# Side-chain replacements in a nanobody against a BolA family regulator

The target was a bacterial transcriptional regulator of the BolA family, and the binder was a nanobody.

Target sequence: MSVTDTLTQKLREAFTPESLDVIDESNLHEGHAGHSGRSETHFRVHIVSPAFAGKSRIERHRMVNDLLAAELKGGVHALAIKAKAPGEA

Starting nanobody: EVQLVESGGGLVQPGGSLTLSCAASGFTFSTSHMAWYRQAPGKKRELVAFIAYTGRISYMDSVKGRFTISRDNAKNSVYLQMNSLRAEDTAVYYCAAGDIRKYGWSWGQGTLVTVSS

This is the structural model for those sequences.
């Protein structure tokens, strides 16, 4: 199961999102922050879920990072997270 | 077949309280997220409160400190305790359930809450 599939499954199970995009951006981060030529090391996550209602940006980031801790300790070097509740701009 | 049946709605004065209940059947309640939404006349349906199958809770800012969501897995039920009610809380309140293995939410028929002098 790919890292993208693992992230997607975990986010769906934890948050039952109304919308979810998980994008591998590893090719955009060549250089010191990530190893050139490796895939599935840098991700952008855009997620809309009722689970984020009333939570600060910092708390939402913490919720997602806590969920994905094993992947962040493994091959995922960075996550760019946009987490919103339904009806937010 | 998923069924969600809301009850407990009614007329209440500003500052009053109501408890809404939602009885669920036809799915595995213990592994489903539950939520309350509301829709006022002429407005879009909006989230009120969320409770994960793990017990994690979230509220919209406008109801924080006034509303409390809870669940009872033994009774396949979710509740919304609404305190310090205001005229702007007038709406049809809907129970919703989300299976952790699927996208999408199943909805109840709604129960009307009217907050008026």

Residues are numbered sequentially along each chain, not by an antibody scheme. The target site included helical residues Arg12 to Phe15, Pro50 to Phe52 and Met63, strand residue Glu18, and loop residues Thr16, Pro17, Ala53 to Lys55 and Pro86. The nanobody met it with three binding loops (CDR1, CDR2 and CDR3) and part of its framework.

All structures and outcomes here are model predictions, and experiments might show otherwise. Each trial was compared with the parent sequence, meaning the best design so far, and replacements were carried forward only where stated.

## Trial 1: Ser58Val

The Ser58Val variant was predicted to be a weaker binder than the parent sequence. In CDR2, Ser58 had hydrogen-bonded to the backbone of target Ala51 and rested against Ala53. Valine lacks the hydroxyl for that bond, although its own placement was uncertain.

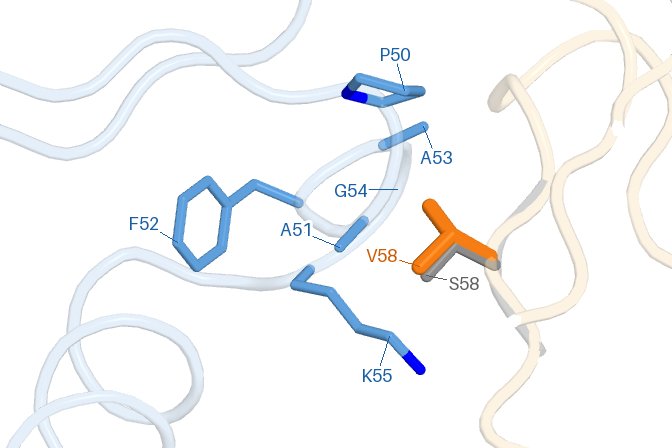
Ser58Val overlaid on the parent pose near target Ala51 and Ala53, with the old side chain gray, the new one orange and target residues blue. Throughout, dashed lines are the polar contacts of just the one model drawn; the text counts only contacts that most of the models share.

## Trial 2: Ile100Asp

With Ile100Asp in place, the nanobody was expected to bind worse. Ile100 in CDR3 had leaned on target Glu13. No reliable pose emerged, but an aspartate there would plausibly be repelled by the glutamate.

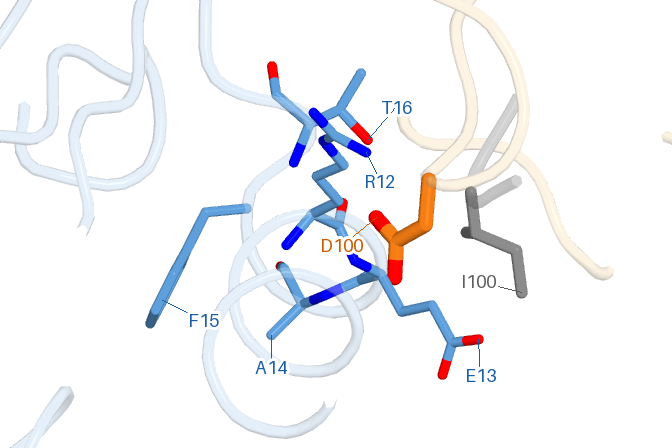
Ile100Asp overlaid on the parent pose near target Arg12 and Glu13.

## Trial 3: Ser58Thr and Trp105Glu

Once Ser58Thr and Trp105Glu were introduced, predicted binding decreased. Threonine kept a hydroxyl but added bulk, while glutamate removed the CDR3 ring that had covered target Thr16 and Pro50. The new contacts were unresolved, and neither replacement could be blamed alone.

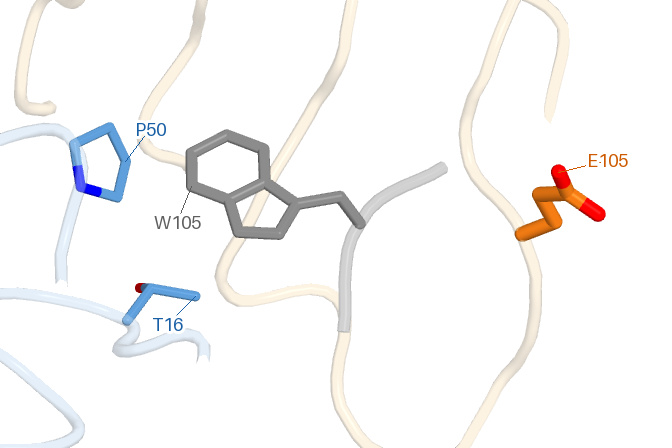
Trp105Glu overlaid on the parent pose near target Thr16 and Pro50.

## Trial 4: Ile100Asp and Tyr103Arg

For Ile100Asp with Tyr103Arg, modelled binding deteriorated. Tyr103 in CDR3 had lain against target Arg12 and hydrogen-bonded to it. The variant could not be placed reliably, and since Ile100Asp had already lost alone, the result said little about arginine.

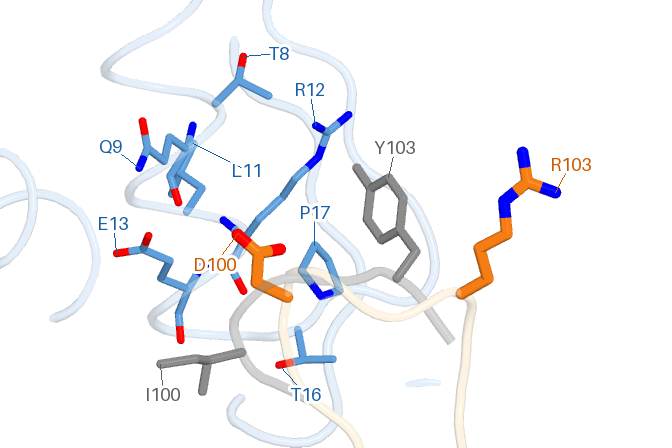
Tyr103Arg and Ile100Asp overlaid on the parent pose near target Arg12 and Glu13.

## Trial 5: Ser58Asn

For Ser58Asn, computed affinity fell. Asparagine can donate a hydrogen bond as serine does, but its larger amide may have fitted poorly beside target Ala51. Its geometry remained uncertain.

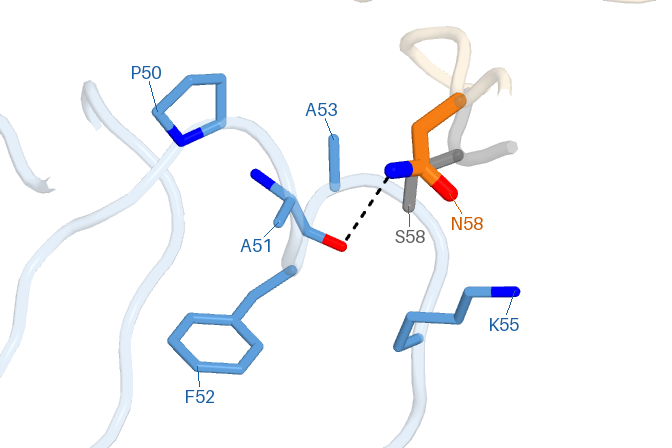
Ser58Asn near target Ala51 and Ala53.

## Trial 6: Ser58Asn and Ile100Ala

Ser58Asn with Ile100Ala gave a weaker predicted binder. Alanine offered less surface to target Glu13 than isoleucine had. Without a dependable pose, and with asparagine already unfavorable alone, its contribution was unclear.

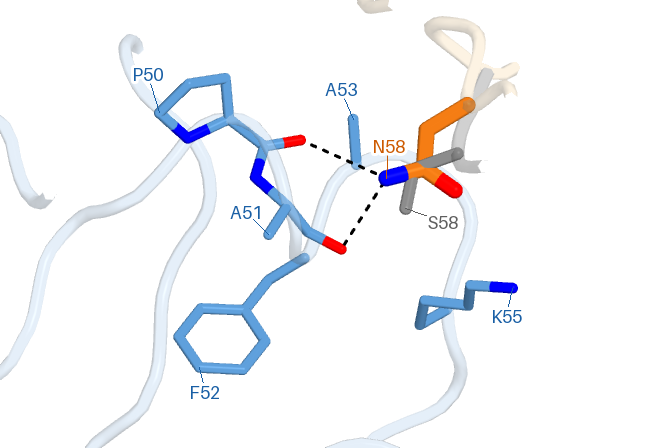
Ser58Asn beside target Pro50, Ala51 and Ala53.

## Trial 7: Phe50Leu and Ile57Glu

With Phe50Leu and Ile57Glu in CDR2, the nanobody was expected to bind worse. Its Phe50 had covered target Pro50 and Ala51, and its Ile57 backbone had hydrogen-bonded to target Lys55. Aromatic rings stack well on proline, so losing one may have mattered, but the pose was uncertain and the effects inseparable.

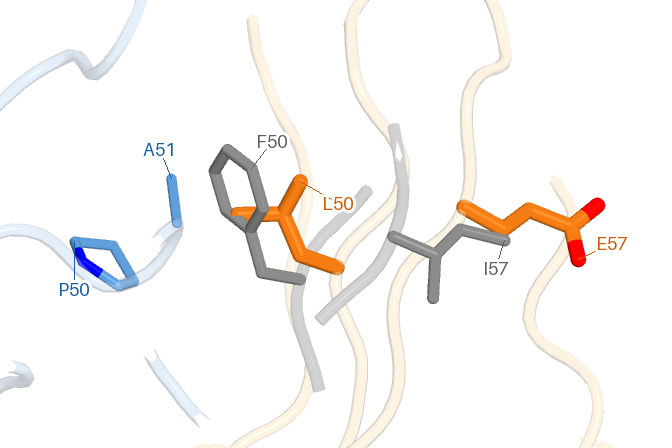
Phe50Leu and Ile57Glu with target Pro50 and Ala51.

## Trial 8: Ser58Arg

Once Ser58Arg was introduced, binding was expected to decrease. No trustworthy arrangement emerged, but a long, charged side chain was probably hard to accommodate where serine had approached the backbone of target Ala51.

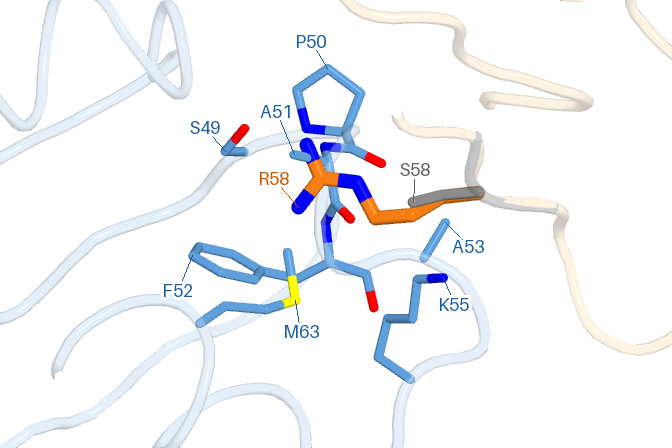
Ser58Arg overlaid on the parent pose near target Ala51, Ala53 and Lys55.

## Trial 9: Tyr59Asn and Tyr103Arg

For Tyr59Asn with Tyr103Arg, predicted binding improved, and both entered the parent sequence. Position 59 in CDR2 kept its backbone-to-backbone hydrogen bond with target Gly54. The binder's Arg103 gave up tyrosine's hydrogen bond to target Arg12 and brought two positive charges close together. These contacts did not explain the gain, and neither replacement was tested alone.

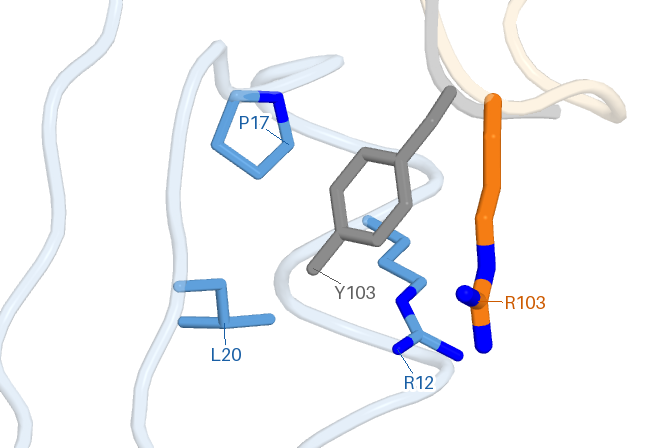
Tyr103Arg near target Arg12, Pro17 and Leu20.

## Trial 10: Ile57Arg and Trp105Arg

For Ile57Arg with Trp105Arg, computed affinity fell sharply. The binder's Trp105 had covered target Thr16 and Pro50 and, in this parent, hydrogen-bonded to the Thr16 backbone. Losing that ring or adding positive charge near target Lys55 could have hurt, though the new contacts were unresolved.

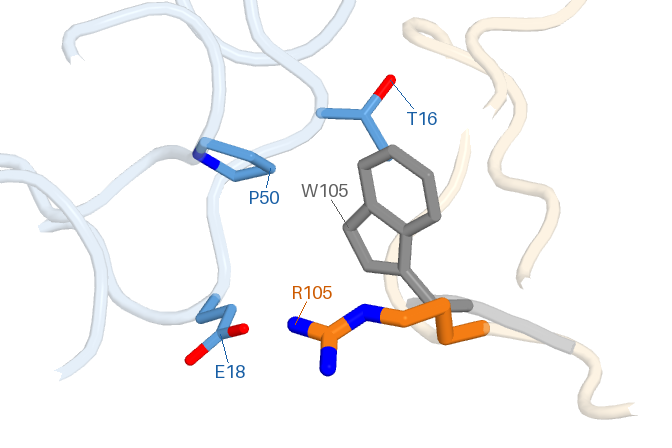
Trp105Arg overlaid on the parent pose near target Thr16, Glu18 and Pro50.

## Trial 11: Phe50Met

The Phe50Met variant was predicted to be a much weaker binder. Its pose was unreliable, but flexible methionine probably could not replace a flat ring against target Pro50 and Ala51. Hydrophobicity alone seemed insufficient.

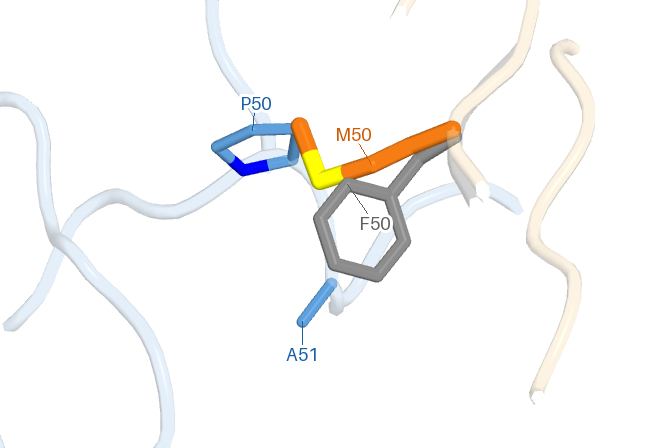
Phe50Met overlaid on the parent pose near target Pro50 and Ala51.

## Trial 12: Arg56Met

With Arg56Met in place, the nanobody was expected to bind better, and the replacement was kept. Arg56 in CDR2 had only grazed target Met63, whereas methionine lightly brushed Ala51, Lys55 and Met63. With such faint contacts, the benefit may have come from removing a positive charge near target Lys55.

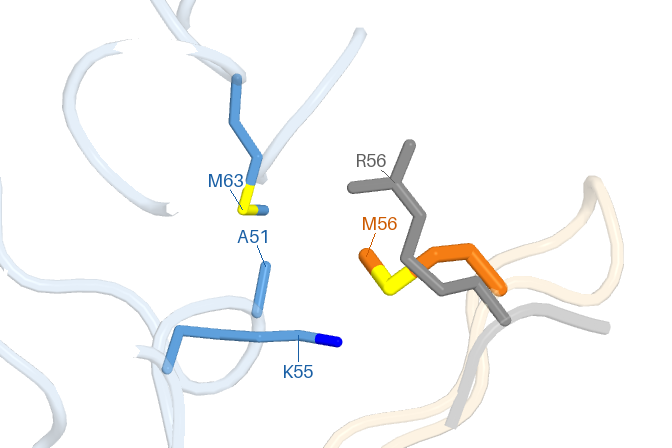
Arg56Met near target Ala51, Lys55 and Met63.

## Trial 13: His33Glu

Once His33Glu was introduced, predicted binding decreased greatly. His33 in CDR1 had hydrogen-bonded to the backbone of target Glu13 and Ala14. Glutamate bonded to Thr16 instead, probably because a carboxylate cannot donate to backbone carbonyls. Elsewhere, binder Met60 lost contact with target Ala53, and binder Trp105 lost its bond to the target's Thr16 backbone.

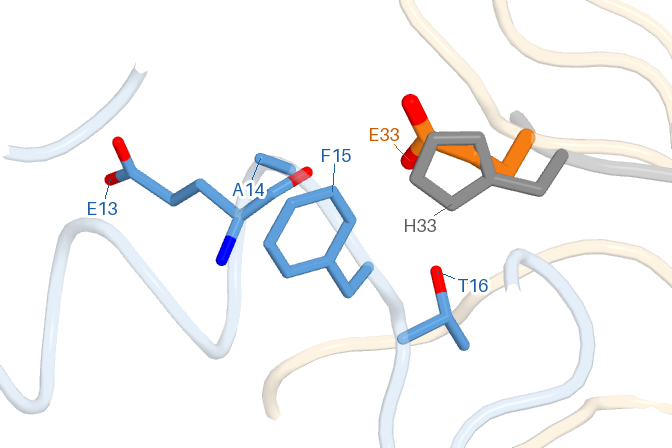
His33Glu near target Glu13, Ala14 and Thr16.

## Trial 14: Ser58Ile

For Ser58Ile, modelled binding deteriorated severely. In this parent, serine had nestled against target Ala51 and Ala53 while bonding to the Ala51 backbone. Isoleucine could not be positioned with confidence, but it removed the hydroxyl and probably crowded the site.

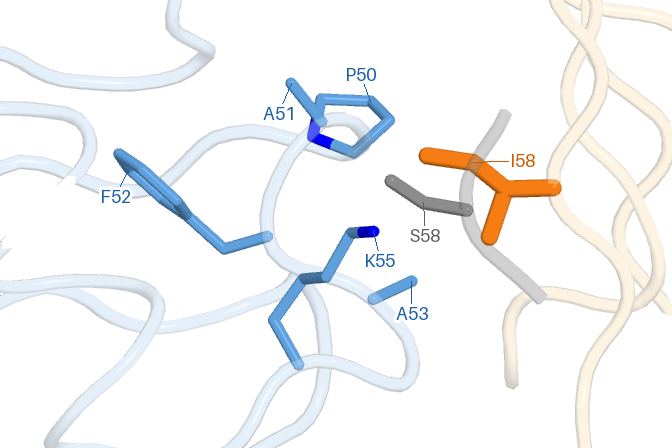
Ser58Ile near target Ala51 and Ala53.

## Trial 15: His33Asn

For His33Asn, computed affinity rose greatly, and the variant became the parent sequence. Asparagine kept the hydrogen bonds to the backbone of target Glu13 and Ala14 and added one to Thr16. Its compact amide, both donor and acceptor, seemed well matched to this helix end. Binder Met56 also settled against target Met63, although binder Trp105 lost its bond to the target's Thr16 backbone.

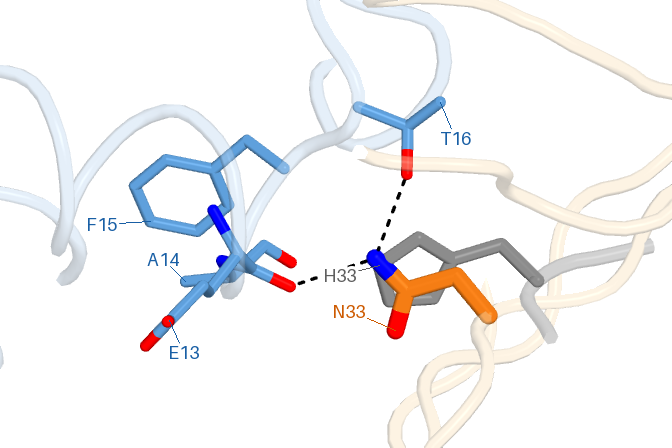
His33Asn near target Glu13, Ala14 and Thr16.

## Trial 16: Gly104Leu

The Gly104Leu variant was a weaker predicted binder. Gly104 in CDR3 had only skimmed target Thr16, and leucine made no lasting target contact. The contacts explained little, but the loop may have needed glycine's backbone freedom.

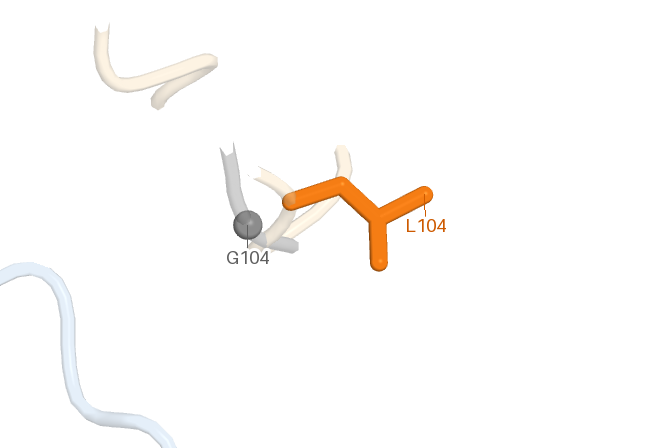
Gly104Leu, with no target residue close enough to be drawn.

## Trial 17: Asn33Val

With Asn33Val in place, the nanobody was expected to bind far worse. The pose was uncertain, but valine's nonpolar side chain could not reproduce asparagine's hydrogen bonds to target Glu13, Ala14 and Thr16.

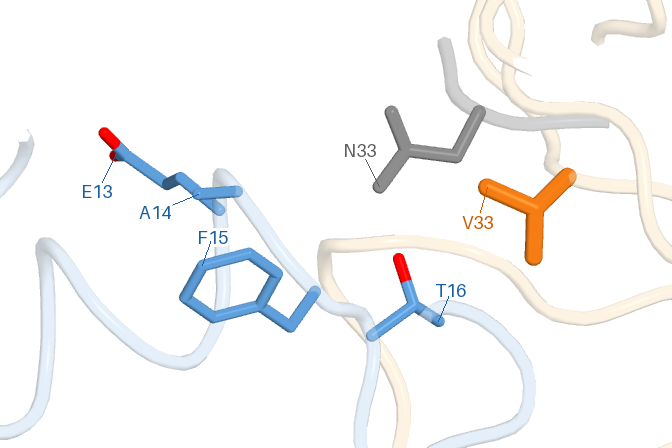
Asn33Val near target Glu13, Ala14 and Thr16.

## Trial 18: Ser58Asn

Once Ser58Asn was introduced into the updated parent sequence, predicted binding decreased steeply. Asparagine kept serine's contacts and added hydrogen bonds to target Lys55 and the Pro50 backbone, while binder Tyr37 gained one to target Glu18.

However, binder Asn33 lost its bond to target Glu13, binder Ile57 lost its bond to target Lys55, and binder Met60 left target Ala53. The larger side chain may have shifted the interface, gaining local bonds at the expense of more useful ones.

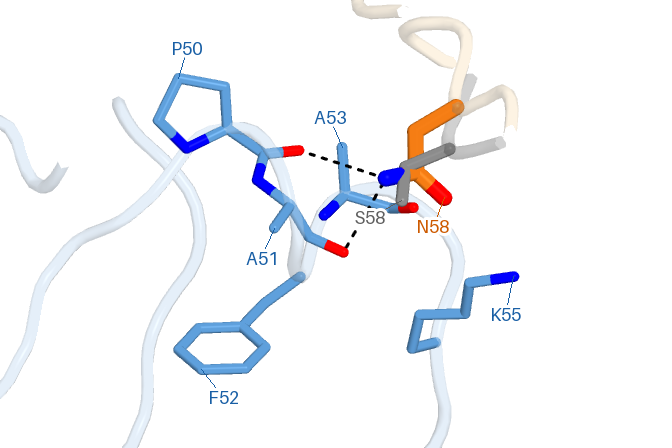
Ser58Asn near target Pro50, Ala51, Ala53 and Lys55.

## Trial 19: Asn33Tyr

For Asn33Tyr, modelled binding deteriorated drastically. No dependable pose was found, but tyrosine's bulky ring probably held its hydroxyl too far out to replace the amide's bonds to target Glu13, Ala14 and Thr16.

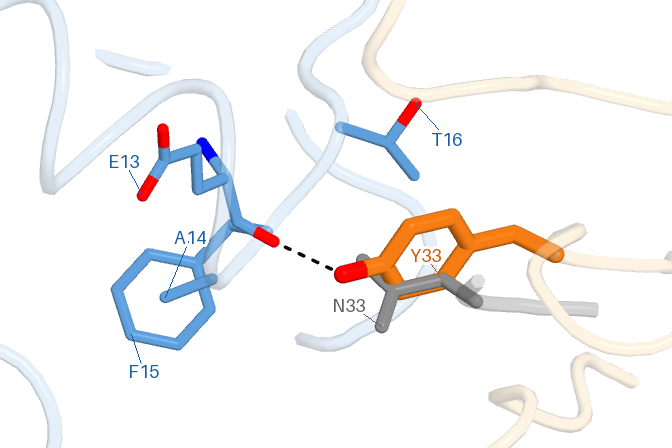
Asn33Tyr near target Glu13, Ala14 and Thr16.

## The final design: His33Asn, Arg56Met, Tyr59Asn and Tyr103Arg

The best design overall came from trial 15 and was predicted to bind far better than the starting nanobody.

Final sequence: EVQLVESGGGLVQPGGSLTLSCAASGFTFSTSNMAWYRQAPGKKRELVAFIAYTGMISNMDSVKGRFTISRDNAKNSVYLQMNSLRAEDTAVYYCAAGDIRKRGWSWGQGTLVTVSS

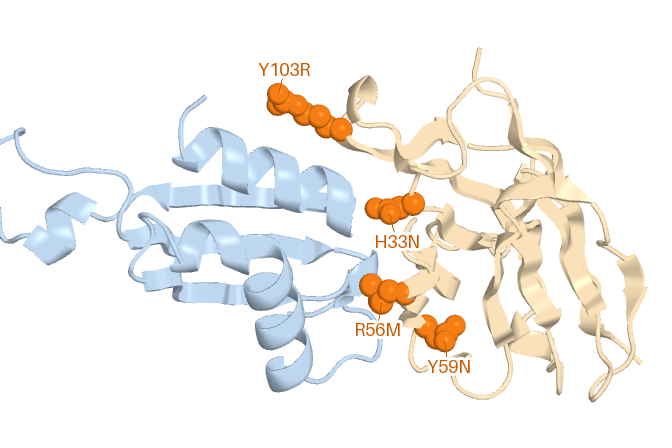
The final complex, with the target pale blue, the binder pale orange and side chains that differ from the start as orange spheres.

## What this target wants from a binder

The predictions favored compact polar side chains where the binder met exposed target backbone: asparagine at binder position 33, facing target Glu13, Ala14 and Thr16, and serine at binder position 58, facing target Ala51. Binder positions 57 and 59 used their own backbones to bond with target Lys55 and Gly54.

Around those bonds, the predictions favored nonpolar surfaces: an aromatic ring at binder position 50 against target Pro50, methionine at 56 against target Met63, and isoleucine at 100 against target Glu13. Framework Leu47 and Met60 added packing. The binder's Trp105 appeared worth keeping, though it was only replaced alongside other residues, and its Asn59 and Arg103 were supported only as a pair.

On the binder, the predictions argued against enlarging Ser58, placing glutamate, valine or tyrosine at 33, removing the ring at 50, or introducing aspartate at 100 or leucine at 104. They also disfavored extra local hydrogen bonds that came at the cost of contacts across the rest of the interface.